Minibinder variants against isopentenyl-diphosphate delta-isomerase

The target is isopentenyl-diphosphate delta-isomerase from Bacteroidota.

Target sequence: MTNEITSSPTVLLVNEHDAVIGTAEKLAVHQSGELHRAFSVLIFNDQGDFLLQKRAPQKYHSGGLWSNSCCGHPSRPDNTADQAEQRLFEEMGFRTALEPLFSFRYHAELPNGLTEHELDHVFTGRYQGQVPFNPDEVCAVRWISADDLGQEIISAPDTFSVWFRMLFERLQQPV

Starting binder sequence: MLKFAAHVRAEDGRKKIFNFKSKSEAMSLDNMQIVMKFLNIEEANIIVEDEKGEKRRIILLRQ

Predicted structure:
């Protein structure tokens, strides 16, 4: 199935209420800044530590930066969790059940003239053990507590992706 | 789909609400436990709304 393959270039354009209004090619949407659907995956272990991935250095943008456990773009409007689970497998080499936690919209200008304008669906899941990540996508992983992560983002924010810093802020900010 | 509004109090005393939909109450509560452990949250006050719009309340304590 095409949604089980890492190479789907099509993303879903959405309005601010998350209604699908069209599709676009993935790079084009990041050039135009059109609002599109995305997902983020947050994986925790039995100790309650968070799984970070370090993006492979050859990626278009934010290569070599630490980020959440997995992210991507659903290509079909239904079963976003299933698409996130498949992408998690492709990048990190394991499968686990994912549950939604919240959604939020963000807008960020990136280096190289790209724009992220996303309605991000945040999912959580559990995993304990070795992470057999895909070295084409990920170059390192680590487990980190919330306190240590917060300190690292304060002291070295440029070592983390822009969207992850915004996501972590949203996890911790008051209503 | 069930609708969830999970009201929590952060470690610094500030309020936060997670709003989400899920087919499984049991899995949603289990994942809230994970989030509570990571964020050092002791209690979540969760409003669950069924497909008919009827609401009930769950007090979830961190395990």
């Amino acid at each position: 199935m095409t949604n089980e393959i890492t190479s789907s270039p099509t993303v879903l354009l959405v309005n601010e209420h998350d209604a699908v209004i069209g599709t676009a090619e993935k790079l084009a949407v990041h050039q135009s800044g059109e609002l599109h659907r995305a997902f983020s995956v947050l994986i925790f272990n039995d100790q309650g530590d968070f799984l970070l991935q370090k993006r492979a250095p050859q990626k278009y943008h934010s290569g070599g930066l630490w980020s959440n456990s997995c992210c991507g773009h659903p290509s079909r409007p239904d079963n976003t969790a299933d698409q996130a689970e498949q992408r998690l497998f492709e990048e990190m080499g394991f499968r686990t059940a994912l549950e939604p936690l919240f959604s939020f919209r963000y807008h960020a200008e990136l280096p190289n003239g790209l724009t992220e304008h996303e309605l991000d669906h945040v999912f959580t899941g559990r995993y304990q053990g070795q992470v057999p990540f895909n070295p084409d996508e990920v170059c390192a992983v680590r487990w980190i507590s919330a306190d240590d992560l917060g300190q690292e983002i304060i002291s070295a924010p440029d070592t983390f992706s822009v969207w992850f810093r915004m996501l972590f802020e949203r996890l911790q900010q008051p209503v | 789909m069930l609708k969830f509004a999970a009201h929590v109090r952060a470690e610094d005393g500030r309020k936060k609400i997670f709003n989400f939909k899920s087919k499984s109450e049991a899995m949603s509560l289990d994942n809230m436990q994970i989030v509570m452990k990571f964020l050092n949250i002791e209690e979540a006050n969760i409003i669950v709304e069924d497909e008919k719009g009827e609401k009930r309340r769950i007090i979830l304590l961190r395990q």

Every structure here is modeled, and every binding outcome is a prediction drawn from the modeled interface, not a measurement.

1. With K16L, the binder is expected to bind less tightly than the starting design. Binder Lys16, on strand 2, hydrogen bonds to the backbone of target Arg170. A leucine side chain cannot donate such a bond, which may be why the variant has no reliable placement on the target. The starting design remains the parent, the best so far and the base for the next substitution.

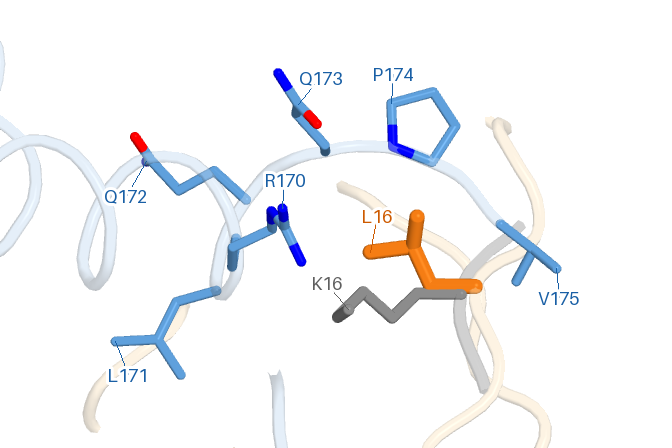
K16L laid onto the parent's pose, with the old side chain in gray, the new one in orange and target residues Arg170 through Val175 in blue. Each close-up shows one of several predicted models, with close polar atoms joined by dashes; the text goes by what most predictions agree on, which may be fewer bonds.

2. The model estimates that N19E/D30N boosts binding. Before and after, binder position 19 on strand 2 only grazes target Leu101 and Phe102, and position 30 on helix 1 only grazes target Arg126. Elsewhere, binder Phe18 gains packing against target Leu171. The contacts at the substituted sites do not explain the improvement, and neither substitution can be credited alone. Both are carried forward.

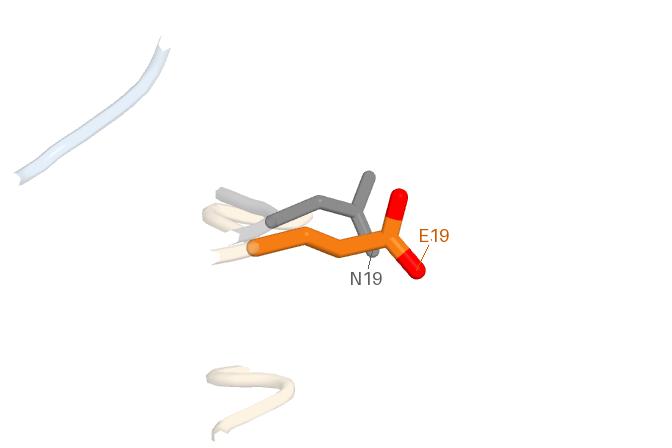
The N19E site, with no target residue close enough to be drawn.

3. The thing to know about F38M is that it is predicted to weaken the interaction severely. Binder Phe38, on helix 1, sits in a hydrophobic pocket formed by target Phe44, Phe50, Ala146, Phe168 and Leu171. With methionine, the model finds no dependable binding mode. Methionine is also nonpolar, but its narrow, flexible chain probably cannot replace a broad ring among aromatic neighbors. The parent keeps Phe38.

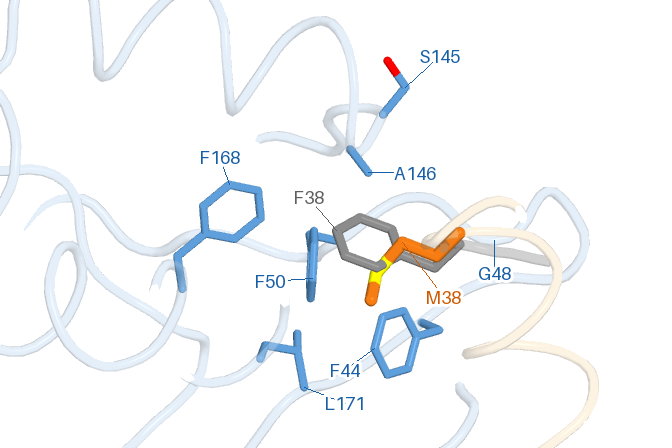
F38M among target Phe44, Phe50, Ala146, Phe168 and Leu171.

4. Judged against the parent, K16I confers greatly diminished predicted binding. In this parent, binder Lys16 hydrogen bonds to the backbone of target Arg170 and Gln173 and lies against Leu171 and Val175. The isoleucine variant cannot be placed with confidence. Together with K16L, this suggests that the end of this target helix favors a long side chain with an amine for its carbonyls. Lys16 stays.

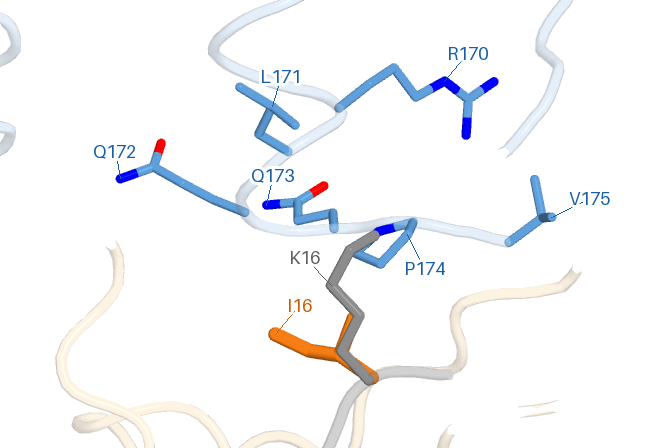
K16I beside the target stretch from Arg170 to Val175.

5. With F18Y, the binder is expected to bind more tightly. Binder Phe18, on strand 2, rests against target Leu101, Phe102 and Leu171. Tyrosine keeps the packing on Leu101 and Phe102 and hydrogen bonds to the Leu171 backbone, so its hydroxyl plausibly adds a polar anchor at the edge of a hydrophobic patch. Binder Lys16 also gains contact with target Gln173 and Pro174, and binder Phe38 with target Ser145, while binder Arg14 loses its bond to the backbone of target Gln172. This design becomes the parent.

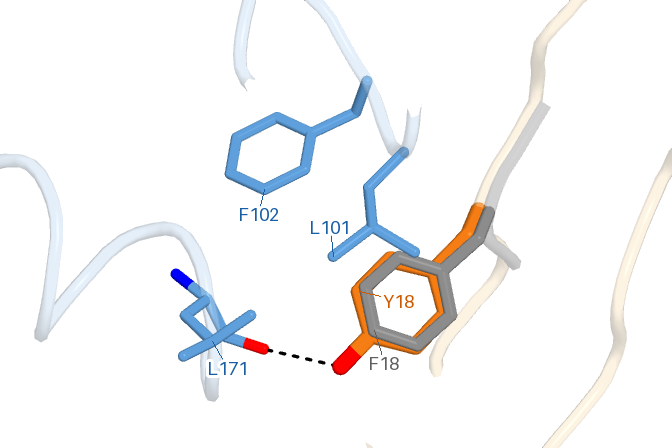
F18Y with target Leu101, Phe102 and Leu171.

6. The model estimates that I34F diminishes binding. Binder Ile34, on helix 1, touches target Phe44, Gly48 and Arg126. Phenylalanine keeps Phe44 and Arg126 but trades Gly48 for Asn45 and Asp46, and binder Lys37 loses its packing against target Gln47. The larger ring may crowd this target loop and disturb the neighboring fit. The substitution is dropped.

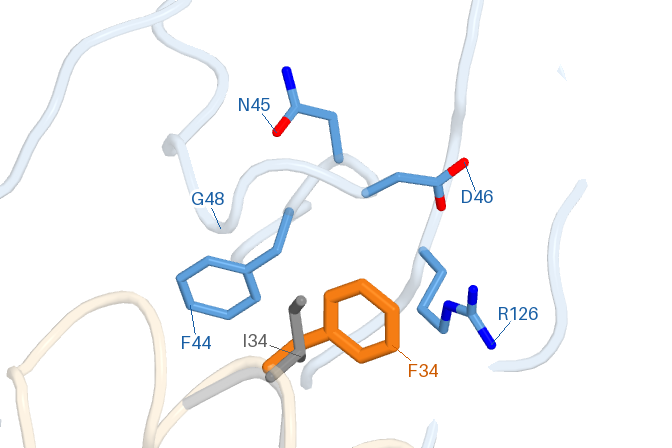
I34F with target Phe44, Asn45, Asp46, Gly48 and Arg126.

7. The main point about S24N is that it strengthens the predicted interaction. Binder position 24 lies in a loop and makes only marginal contact with target Glu99, whether serine or asparagine. Elsewhere, binder Asn31 loses its packing against target Thr124. These contacts do not account for the gain. Asn24 is carried forward.

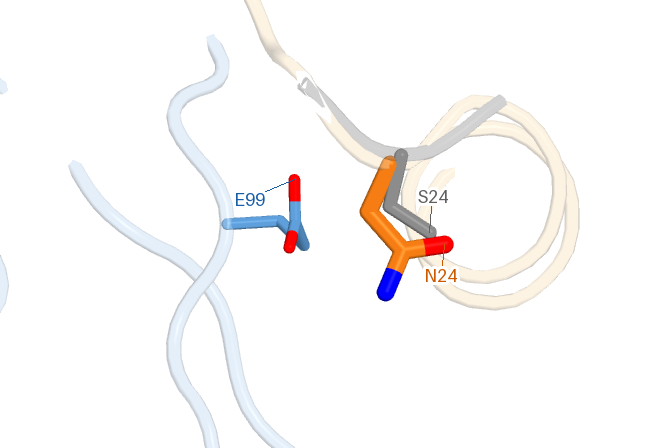
S24N near target Glu99.

8. Judged against the parent, N30Q confers essentially no change in predicted binding. In the current parent, binder Asn30 hydrogen bonds to target Arg126. Glutamine keeps that bond and adds packing on the same arginine. Either amide seems able to serve, with the extra contact perhaps offset by the cost of ordering a longer side chain. The parent keeps Asn30.

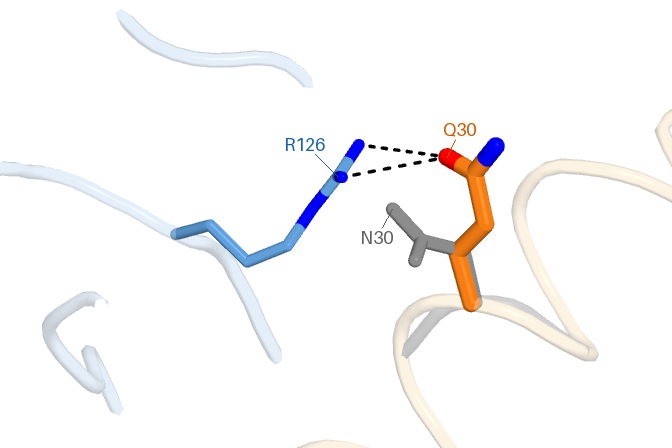
N30Q beside target Arg126.

9. With F38L, the binder is expected to bind far less tightly. Binder Phe38 contacts target Phe44, Phe50, Ser145, Ala146, Phe168 and Leu171, whereas the leucine variant has no trustworthy docked arrangement. Leucine is shorter and branched and, like methionine, lacks an aromatic face. Hydrophobicity alone appears insufficient for this pocket. The parent is unchanged.

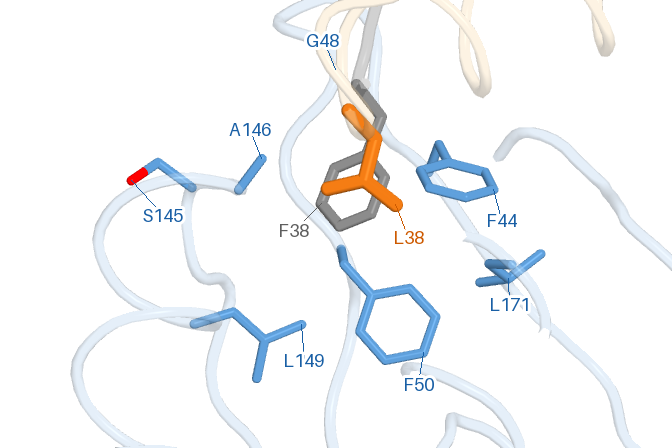
F38L among target Phe44, Phe50, Ser145, Ala146, Leu149 and Leu171.

10. The model estimates that F20L sharply diminishes binding. Binder Phe20, on strand 2, lies against Pro100 and Leu101 of a target strand. With leucine, the binder's position becomes uncertain. Aromatic rings stack well on proline, and the smaller aliphatic side chain probably covers this surface less effectively. Phe20 is retained.

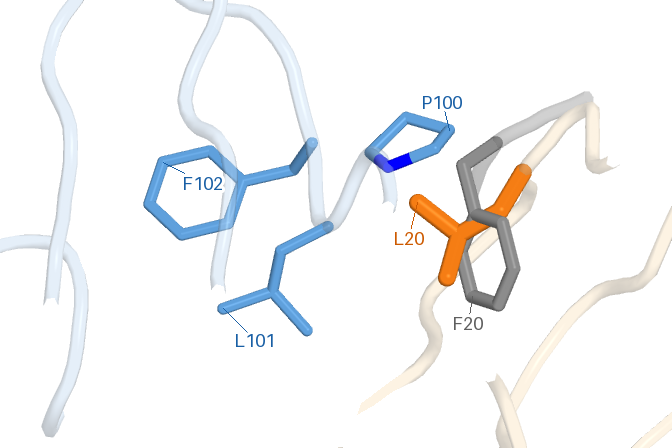
F20L with target Pro100, Leu101 and Phe102.

11. The thing to know about Y18L is that it greatly weakens the modeled interaction. Binder Tyr18 packs against target Leu101 and Phe102 and bonds to the backbone of target Leu171. No convincing complex emerges with leucine. The order at this position, tyrosine above phenylalanine and leucine far below tyrosine, suggests that the ring provides the fit and the hydroxyl adds to it. Tyr18 stays.

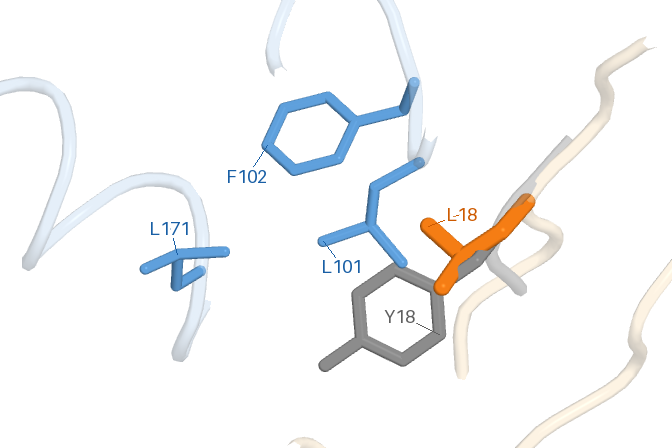
Y18L with target Leu101, Phe102 and Leu171.

12. Judged against the parent, F20V/F38L confers much poorer predicted binding. The binder gives up both the ring that covers target Pro100 and Leu101 and the ring that fills the pocket around target Phe44 and Phe50, and the model cannot settle on a pose. F38L is already very damaging alone, so this design says little about the separate cost of Val20. Neither substitution is kept.

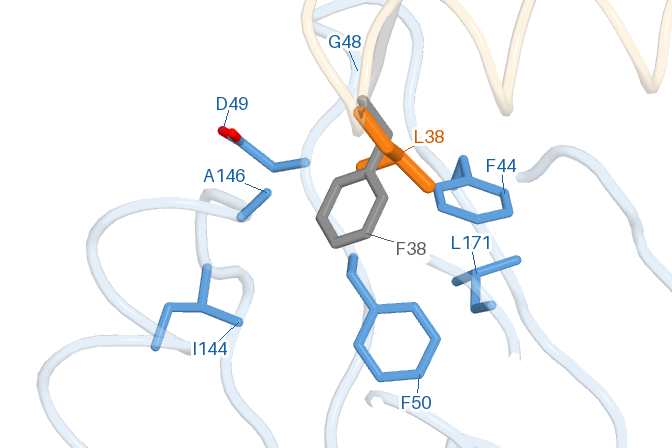
The F38L site of F20V/F38L, laid onto the parent's pose, with target Phe44, Phe50, Ile144, Ala146 and Leu171.

13. With I34A, the binder is expected to bind more tightly. Binder Ile34 contacts target Phe44 and Arg126 in this parent, and alanine keeps both despite its size. Binder Asn30, a helical turn away, gains a backbone hydrogen bond with target Arg126. Since phenylalanine at position 34 fares worse than isoleucine and alanine fares better, a reasonable inference is that less bulk lets helix 1 seat more closely. This design becomes the parent.

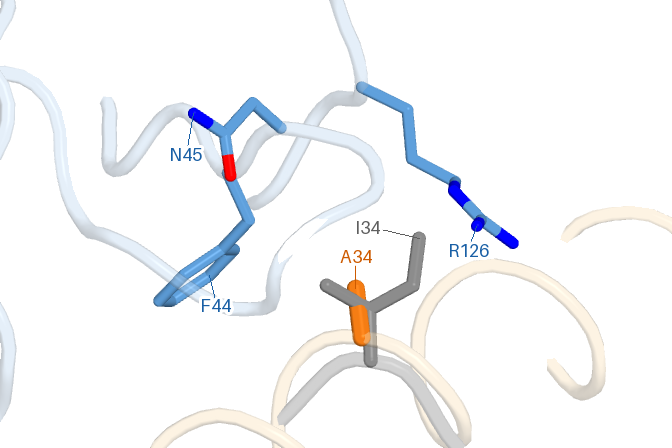
I34A with target Phe44, Asn45 and Arg126.

14. The model estimates that N24H/M27R leaves binding about the same. Binder Asn24 only brushes target Glu99, whereas histidine packs against it and forms a hydrogen bond. On helix 1, binder Arg27 keeps the contacts of Met27 with target Ala97 and Glu99 and adds a salt bridge to Glu99. The new polar interactions may only repay the cost of removing water from these groups. Neither substitution is carried forward.

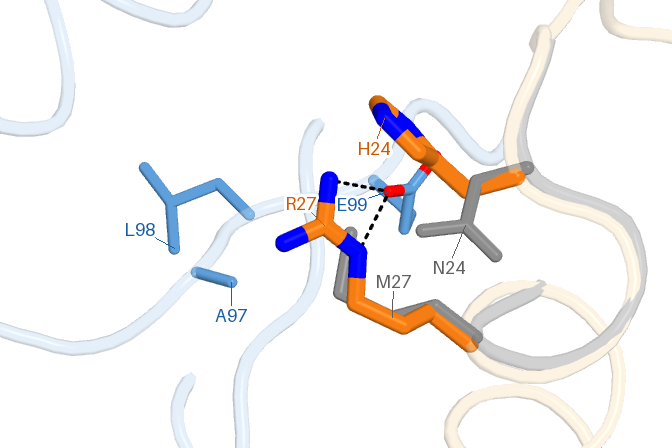
N24H/M27R with target Ala97, Leu98 and Glu99.

15. The main point about I17T is that it leaves the predicted interaction essentially alone. Binder Ile17 makes glancing contact with target Pro174 and Val175, and threonine does so with Val175 only. Side chains alternate sides along a strand, so position 17 probably points away from the face that binder Lys16 and Tyr18 present to the target. The parent keeps Ile17.

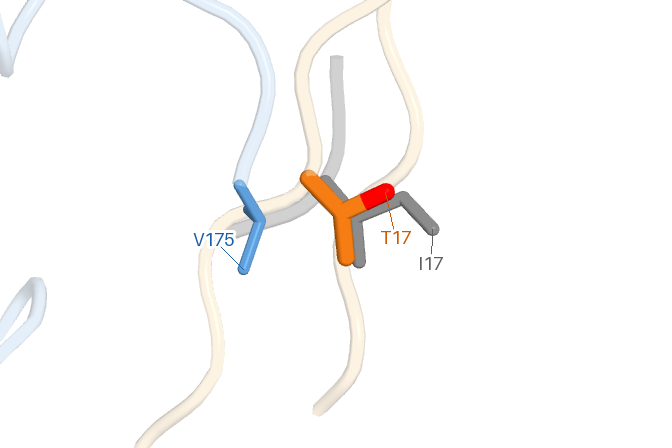
I17T near target Val175.

16. Judged against the parent, N31Y confers a large loss of predicted binding. Binder Asn31, on helix 1, fits against target Glu99 and Thr124 and hydrogen bonds to both the backbone and the side chain of Thr124. The tyrosine variant has no well-defined bound position. A compact amide can donate and accept hydrogen bonds at close range, while a bulky phenol probably neither fits nor reproduces that geometry. Asn31 is retained.

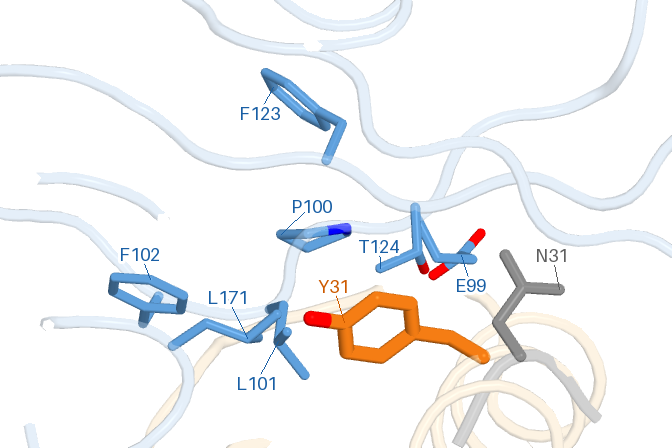
N31Y laid onto the parent's pose, with target Glu99 through Phe102, Phe123, Thr124 and Leu171.

17. With A10F/N40K, the binder is expected to bind more tightly. Neither binder Ala10, on strand 1, nor Asn40, in a loop, has a consistent target contact. Phe10 now reaches target Gln172, and Lys40 forms a salt bridge with target Asp147. Binder Arg14 regains its bond to the backbone of target Gln172, and binder Lys16 gains packing on target Leu171 and a bond to the Gln173 backbone, while binder Tyr18 and Phe38 lose packing on Leu171. Extending the edges of the interface plausibly explains the gain, although the share of each substitution is unknown. Both are carried forward.

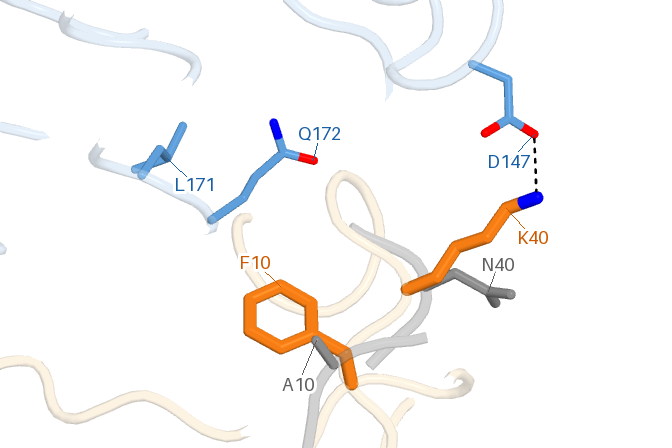
A10F/N40K with target Asp147, Leu171 and Gln172.

18. The model estimates that M27R on its own does not appreciably change binding. Binder Met27 rests against target Glu99 in this parent. Arginine keeps that contact, reaches target Ala97 and forms a salt bridge with Glu99. As in design 14, the charge pair brings no clear benefit, perhaps because water competes well for both partners. The parent keeps Met27.

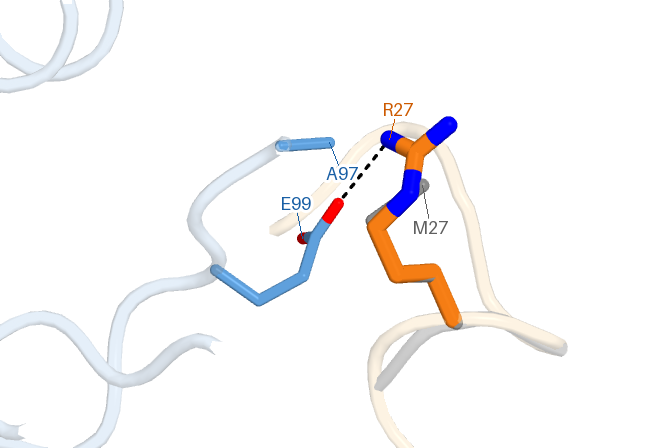
M27R with target Ala97 and Glu99.

19. The thing to know about K37R is that it leaves the modeled interaction about as strong as before. Binder Lys37, on helix 1, bonds to the backbone of target Asp46 and lies along Gln47 and Gly48. Arginine only skims Asp46 and Gly48, and binder Asn30 loses its hydrogen bonds and packing with target Arg126. The lost contacts do not explain the level outcome, unless they contribute little. Lys37 stays.

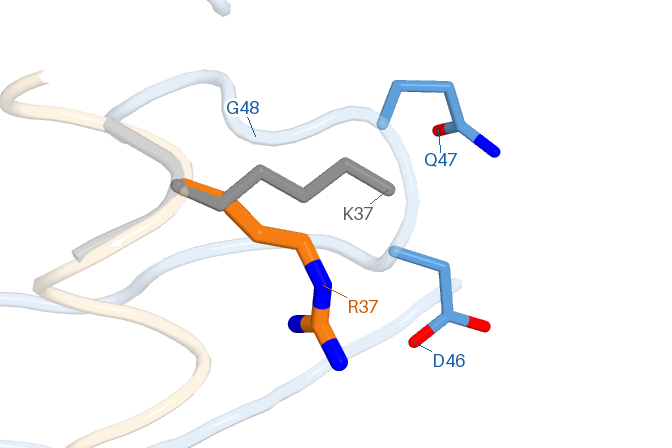
K37R with target Asp46, Gln47 and Gly48.

The best design overall is design 17, which differs from the start by A10F/F18Y/N19E/S24N/D30N/I34A/N40K. It is predicted to bind far better than the starting design, and its interface is modeled with confidence.

Final binder sequence: MLKFAAHVRFEDGRKKIYEFKSKNEAMSLNNMQAVMKFLKIEEANIIVEDEKGEKRRIILLRQ

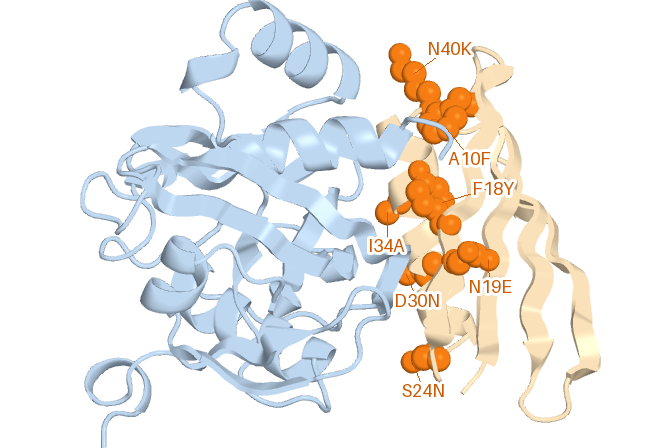
The whole final complex, with the target in pale blue, the binder in pale orange and the side chains that differ from the start as orange spheres.

Against this target, the predictions favor a binder built around aromatic anchors. Binder Phe38 fills the pocket lined by target Phe44, Phe50, Ala146 and Phe168, and binder Phe20 covers target Pro100 and Leu101. Binder position 18 lies on target Leu101 and Phe102 and does best as tyrosine, which also bonds to the target's Leu171 backbone. Polar anchors accompany these rings: a lysine at binder position 16 for the target backbone at Arg170 and Gln173, and a compact amide at position 31 for target Thr124. Position 34, facing target Phe44 and Arg126, does best with a small side chain.

Around this core, the predictions favor binder Phe10 and Lys40 as a pair, reaching target Gln172 and Asp147. They also favor binder Asn24, and Glu19 together with Asn30, for reasons the contacts leave unclear. Binder positions 17, 27 and 37 tolerate the alternatives tried, and extra polar contacts with target Glu99 bring no clear predicted gain. The changes to avoid in the binder are aliphatic replacements for the rings at 18, 20 and 38, nonpolar replacements for Lys16, and bulky aromatic side chains at 31 or 34.